Designing a minibinder against a heme NO-binding domain-containing protein

Our target is a heme NO-binding domain-containing protein from Bacteroidota.

Here is its sequence: MLYIKFNIQDSSNYQDFEKLYDHMVKVRQPEFEFEEEDGPEFDWGGMTQAEVDDTVEKLSTFLDQAPEERRYLAIIPAYVNEFLQSYLQVDNEKLGALGIQETLSIFNYLEFDFEVDMDKIEKLNAQSGIIEFSTGNYPFGGLERFLITLRAYGLTPTECFDGFNICTIEWNSDFEYSTTKLPERTKVYLNRN

And here is the starting minibinder: MREKQRLLIEAFRWAYTNLDDDELERFIDRHGGYLYRYFDPEEVEALMRELEREREERERERR

Folding the sequences together gives this model.
Amino acid sequence: MLYIKFNIQDSSNYQDFEKLYDHMVKVRQPEFEFEEEDGPEFDWGGMTQAEVDDTVEKLSTFLDQAPEERRYLAIIPAYVNEFLQSYLQVDNEKLGALGIQETLSIFNYLEFDFEVDMDKIEKLNAQSGIIEFSTGNYPFGGLERFLITLRAYGLTPTECFDGFNICTIEWNSDFEYSTTKLPERTKVYLNRN
Amino acid sequence: MREKQRLLIEAFRWAYTNLDDDELERFIDRHGGYLYRYFDPEEVEALMRELEREREERERERR
């Protein structure tokens, strides 16, 4: 059982995060299906430049239909979006004013590329909580983007088990943290299983 | 989103394979923003490095 322990700065933000968490549980159910996407099929071979220009325009139209953007706007509060935009900021001027489109990569990770089963979320007390999750897949997409997402909600991760090591987590800034392995606790934890 | 990622990779692979240097630069300027929508910046850079490497190898083979 993998886990993340976190501190809760504001209980209303915890409730906001529960909405995202419930969505993450829902999309991982075996019977779950997103709204059907009728993506175009292209045969790139032998196209003239005019045919390619037309094909790229059709692709752009399909990409702009963005049902994932509607889900994101329905689930993710503006303050979380702003935090995630800042996290992804290396040079927004290259991308133009894409807005939430850059954060859709994190949302894709939350919906799909974080390849885990969400087992449990629990408040341990008014100021702390734990998320437990499991995976049969390594790599499962890594933890960083999920830790940053928790930070965006004001849920500050303090400890995790990544499948190999229990680590404490110390935040040096909004987006930078260091980990310290706890080998004796890891040994005890692994031997309980 | 996986379908969108796949289609974008296909489009950019086609562009790197078939466009000359000036055409490719314009294609990237015009459409590169979509990559950052669906891939992390590190993934975008890795993809573009891979496509450039493939492009250079194809030019060597055709000479």

Every structure I describe, and every effect on binding, is computed rather than measured.

Once K4L and R37K are introduced, the starting binder, our reference, is predicted to bind more weakly. Its K4 forms a salt bridge with target E68, and its R37 forms one with target D64 while hydrogen-bonding to the backbone of target L63. Leucine gives up the charge, and lysine has fewer ways to hydrogen-bond than arginine. Either could matter, but this design cannot be placed reliably on the target. We keep the reference.

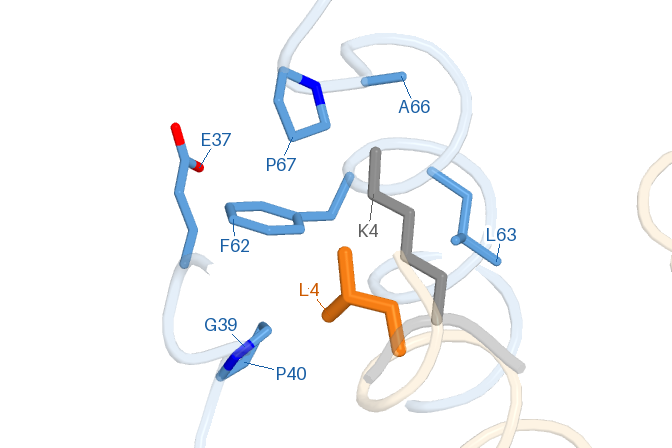
Binder change K4L near target F62 and L63, with the old side chain gray, the new one orange and target residues blue. Only one of the repeated predictions is pictured each time, with dashes for its possible hydrogen bonds; the description keeps to bonds found in a majority of the models.

Within the binder, R2W and D40L together greatly increase the predicted affinity. On the first helix, position 2 trades a salt bridge with target E115 for tryptophan packing against target F112. In a loop, position 40 trades a salt bridge with target R145 for leucine resting against target S105 and R145. Burying nonpolar surface may be worth more here than those charge pairs, though I cannot divide the credit. This design becomes the reference.

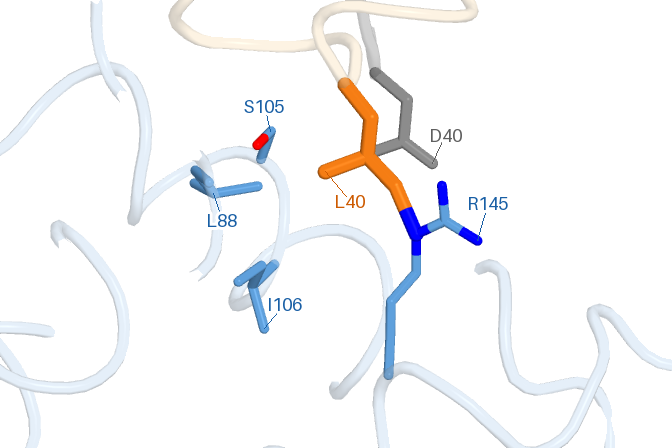
Binder change D40L beside target S105, I106 and R145.

The L40P change seems to hurt predicted binding. The binder loop leaves target S105 and R145, and the proline meets target D113. Perhaps its compact ring cannot match leucine's reach, or it constrains the loop awkwardly. Leucine stays.

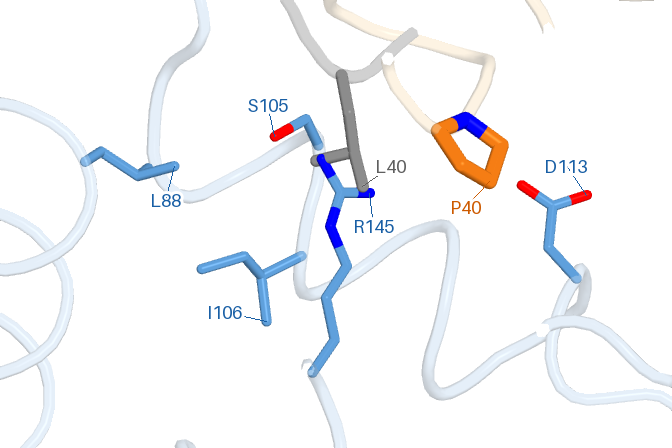
Binder change L40P among target S105, D113 and R145.

The way I see it, H31M with G33H is a predicted gain for binding. Both sit on the binder's second helix. H31 touches target V56, whereas the flexible, nonpolar methionine reaches target L59 too. Position 33 goes from no stable contact to grazing target Q101. Elsewhere, binder W14 picks up a hydrogen bond to the backbone of target W44. Fuller hydrophobic packing is a plausible explanation, but neither change is tested alone. Both enter the reference.

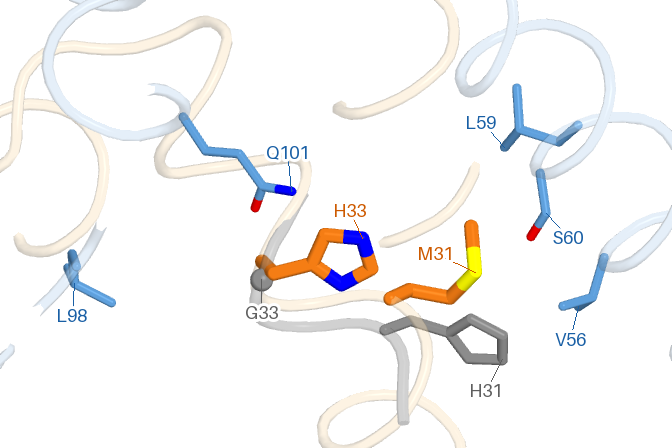
Binder changes H31M and G33H with target V56, L59 and Q101.

Introducing R37E into the binder sharply decreases its predicted affinity. In the reference, this second-helix arginine hydrogen-bonds to the backbone of target L63 and lies against target L104. With glutamate, no dependable arrangement of the complex emerges. I suspect a negative charge is unwelcome so near target D64 and E68. We retain arginine.

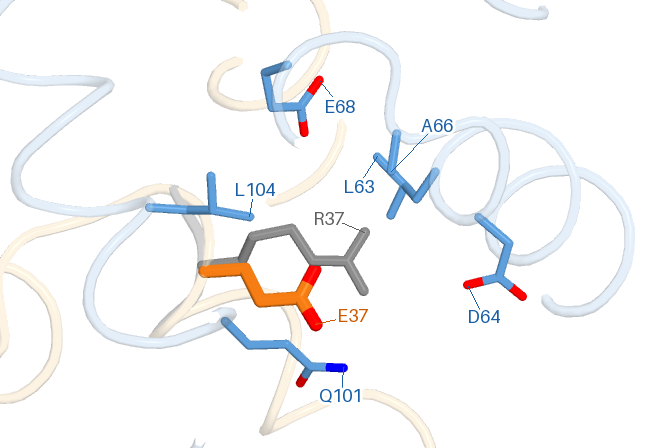
Binder change R37E, laid onto the earlier design's pose, near target L63, D64, E68 and L104.

Once A11E and M31V are introduced, we expect a weaker binder. On the first helix, A11 sits against target W44. Glutamate keeps that contact and reaches target L59, bringing a charge among nonpolar groups. Meanwhile, valine only brushes target V56 and S60, where methionine nestles against V56 and L59. Either the misplaced charge or the shortened reach could be responsible, and neither change is kept.

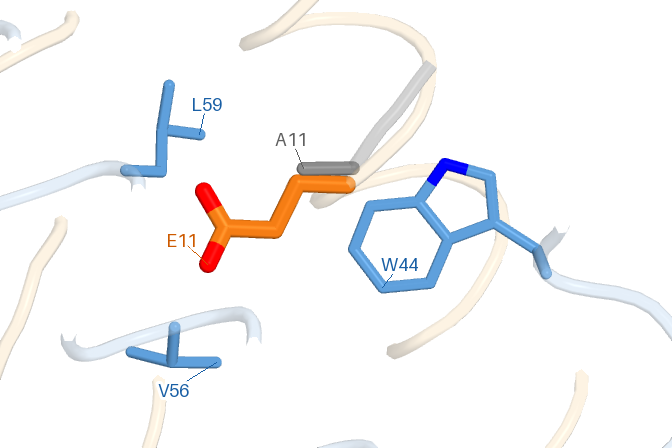
Binder change A11E beside target W44, V56 and L59.

Within the binder, the L7Y change decreases modelled affinity. This first-helix leucine fits against target F42, L59 and F62. Tyrosine keeps both phenylalanines but exchanges L59 for target G39, and binder E3, K4 and E10 lose polar contacts. My inference is that the larger ring unsettles this stretch of helix, despite polar contacts gained on the second. The reference stands.

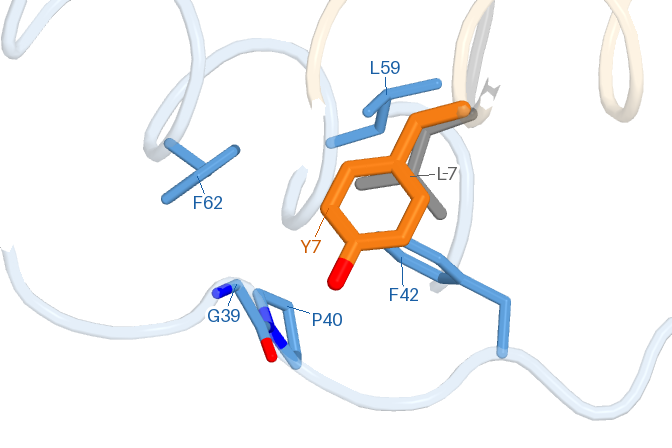
Binder change L7Y among target G39, F42, L59 and F62.

The W14Y change seems to help predicted binding. Tyrosine, on the binder's first helix, still rests against target W44 and V52, but gives up tryptophan's contact with target M47 and its hydrogen bond to the W44 backbone. Elsewhere, binder Y36 gains target L98, G99 and Q101. The local contacts do not explain the improvement, though a smaller ring might let the binder settle differently. Y14 joins the reference.

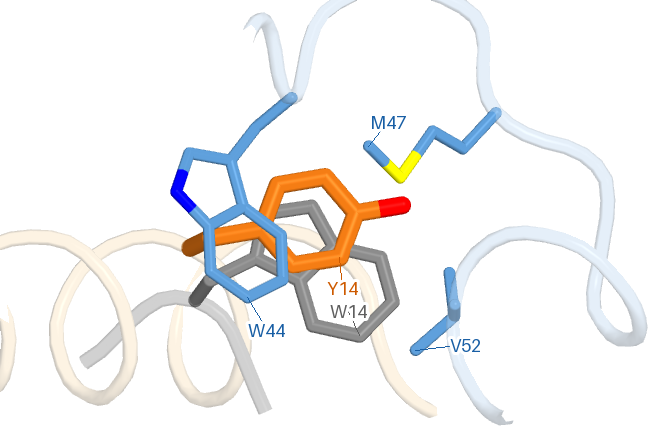
Binder change W14Y with target W44, M47 and V52.

As I read the prediction, W2R with I9V is a loss for binding. Arginine only skims target F112 and E115, where tryptophan lies against F112. Binder position 9 has no lasting target contact with either side chain. That points toward lost aromatic packing, although valine could also make the first helix less stable. We keep neither change.

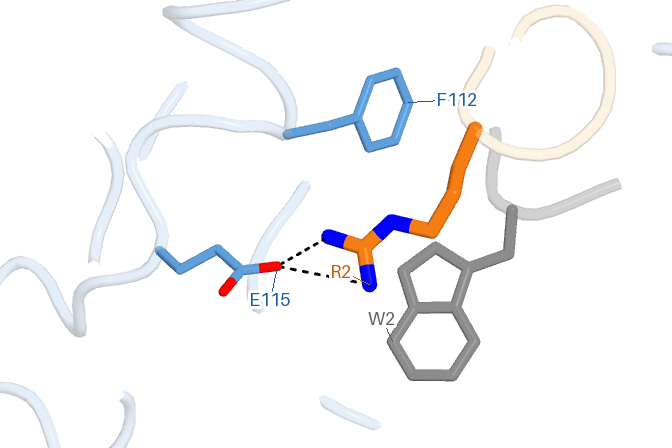
Binder change W2R near target F112 and E115.

Introducing W2R and E23Y into the binder lowers its computed affinity. On the second helix, position 23 goes from a glancing touch to closer packing with target Q49, but arginine again hardly reaches target F112. With W2R common to both weaker designs, the case for tryptophan grows, and the reference is unchanged.

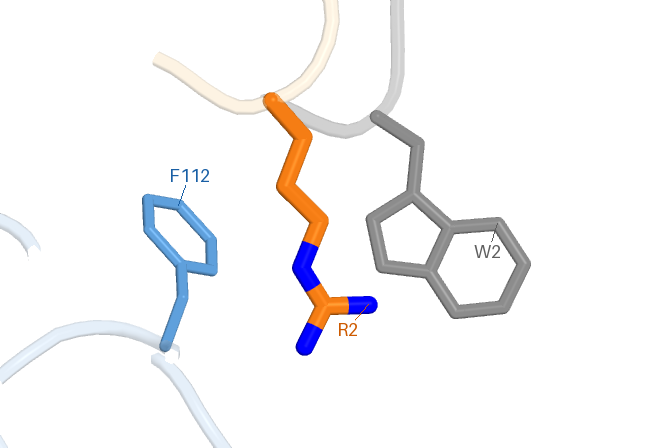
Binder change W2R beside target F112.

Once L40Y and P41H are introduced, the binder is predicted to be neither appreciably tighter nor weaker. In the current reference, L40 lies against target D113 and G141, while tyrosine hydrogen-bonds to target Y87 and leans on target R145. At the start of the binder's third helix, position 41 exchanges packing with target L95 and R145 for a backbone hydrogen bond to target Q101. These trades may roughly cancel. The reference stays.

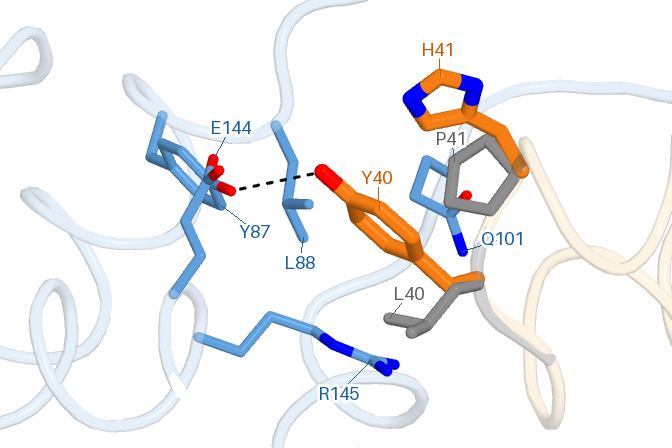
Binder changes L40Y and P41H, with the old binder laid onto the new pose, near target Y87, Q101 and R145.

Within the binder, K4I and F39R greatly decrease the expected affinity. Lysine does double duty, laying its carbon chain along target F62 and L63 and pairing its charge with target E68. Isoleucine keeps only F62. In the binder loop, F39 just grazes target D113, and arginine finds no steady partner. Losing lysine's contacts may explain the drop, but F39 could also support the binder's own fold. Both changes are dropped.

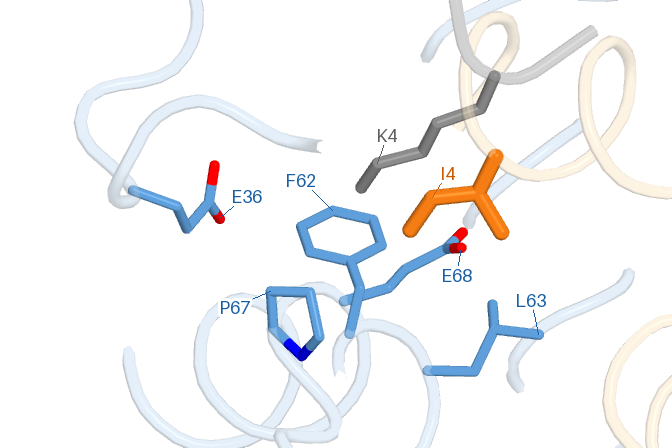
Binder change K4I with target F62, L63 and E68.

The Y34D change seems to hurt predicted binding a great deal. This second-helix tyrosine spreads across target S60, L63 and D64, hydrogen-bonding to D64 and to the S60 backbone. Aspartate retains only L63. The likely cost is lost packing and hydrogen bonding, compounded by a negative charge near D64. Tyrosine remains.

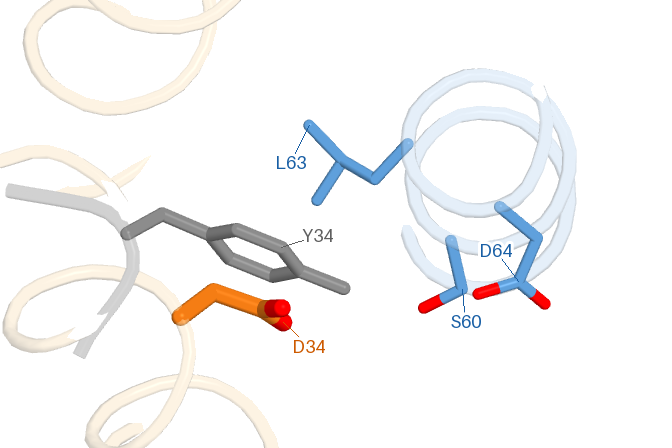
Binder change Y34D beside target S60, L63 and D64.

The way I see it, W2M with L7V is a large predicted loss for binding. Binder position 2 still meets target F112, and position 7 still meets target L59 and F62, so their partners alone do not explain it. The smaller side chains may fill these spaces less well, and binder L40, P41 and M48 lose contacts farther away. We stay with the reference.

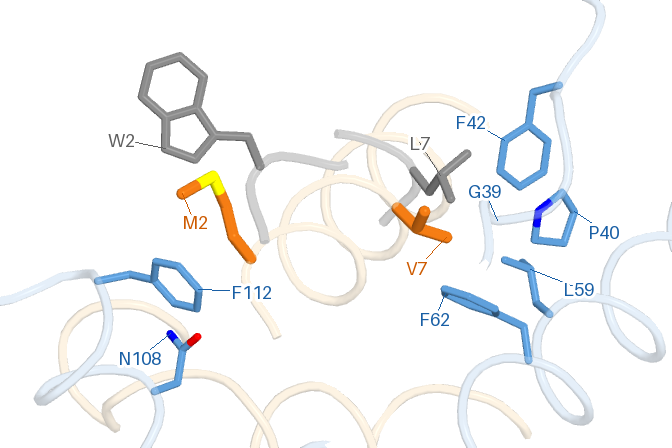
Binder changes L7V and W2M among target L59, F62 and F112.

Introducing W2R and L40D into the binder steeply decreases its predicted affinity. The original salt bridges to target E115 and R145 return, replacing packing against target F112, D113 and G141. This reverses the earlier paired change and supports the same reading, that nonpolar side chains serve better than these charges. Neither change is kept.

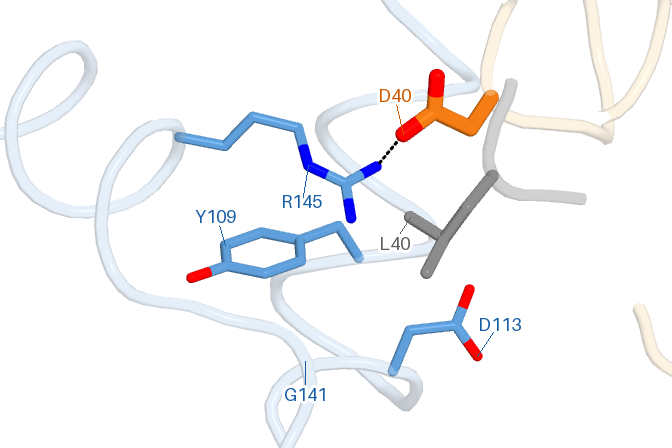
Binder change L40D among target D113, G141 and R145.

The best design overall therefore carries R2W, W14Y, H31M, G33H and D40L. It is predicted to bind far better than the starting binder, with a confidently modelled interface.

Here is its sequence: MWEKQRLLIEAFRYAYTNLDDDELERFIDRMGHYLYRYFLPEEVEALMRELEREREERERERR

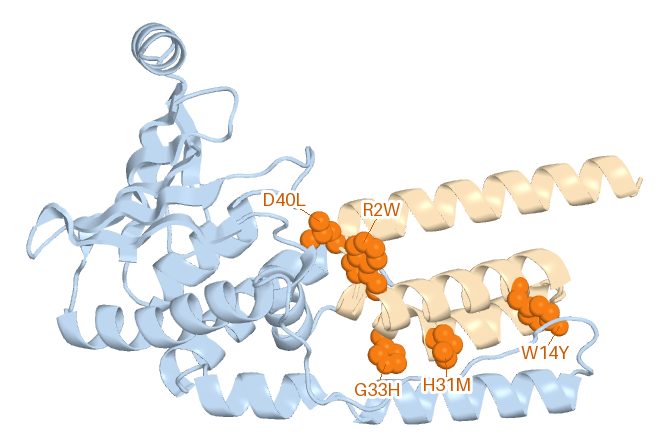
The whole final complex, with the target pale blue, the binder pale orange and side chains that differ from the start as orange spheres.

So what does this target want from a binder? On the first helix, the predictions favor tryptophan at 2 against target F112, lysine at 4 reaching target E68, leucine at 7 against target L59 and F62, and tyrosine at 14 against target W44 and V52. On the second, they favor methionine at 31 across target V56 and L59, tyrosine at 34 bonded to target D64, and arginine at 37 bonded to the backbone of target L63. At loop position 40 they favor leucine, with tyrosine tolerated alongside P41H. The preferences at 2, 4 and 31 are less certain, since they rest on paired changes.

The predictions argue against acidic side chains at binder positions 34 and 37, and possibly 11 and 40, as well as proline at 40 and tyrosine at 7. Broadly, they favor covering the target's nonpolar patches with side chains of fitting size while preserving the polar contacts around target D64 and E68.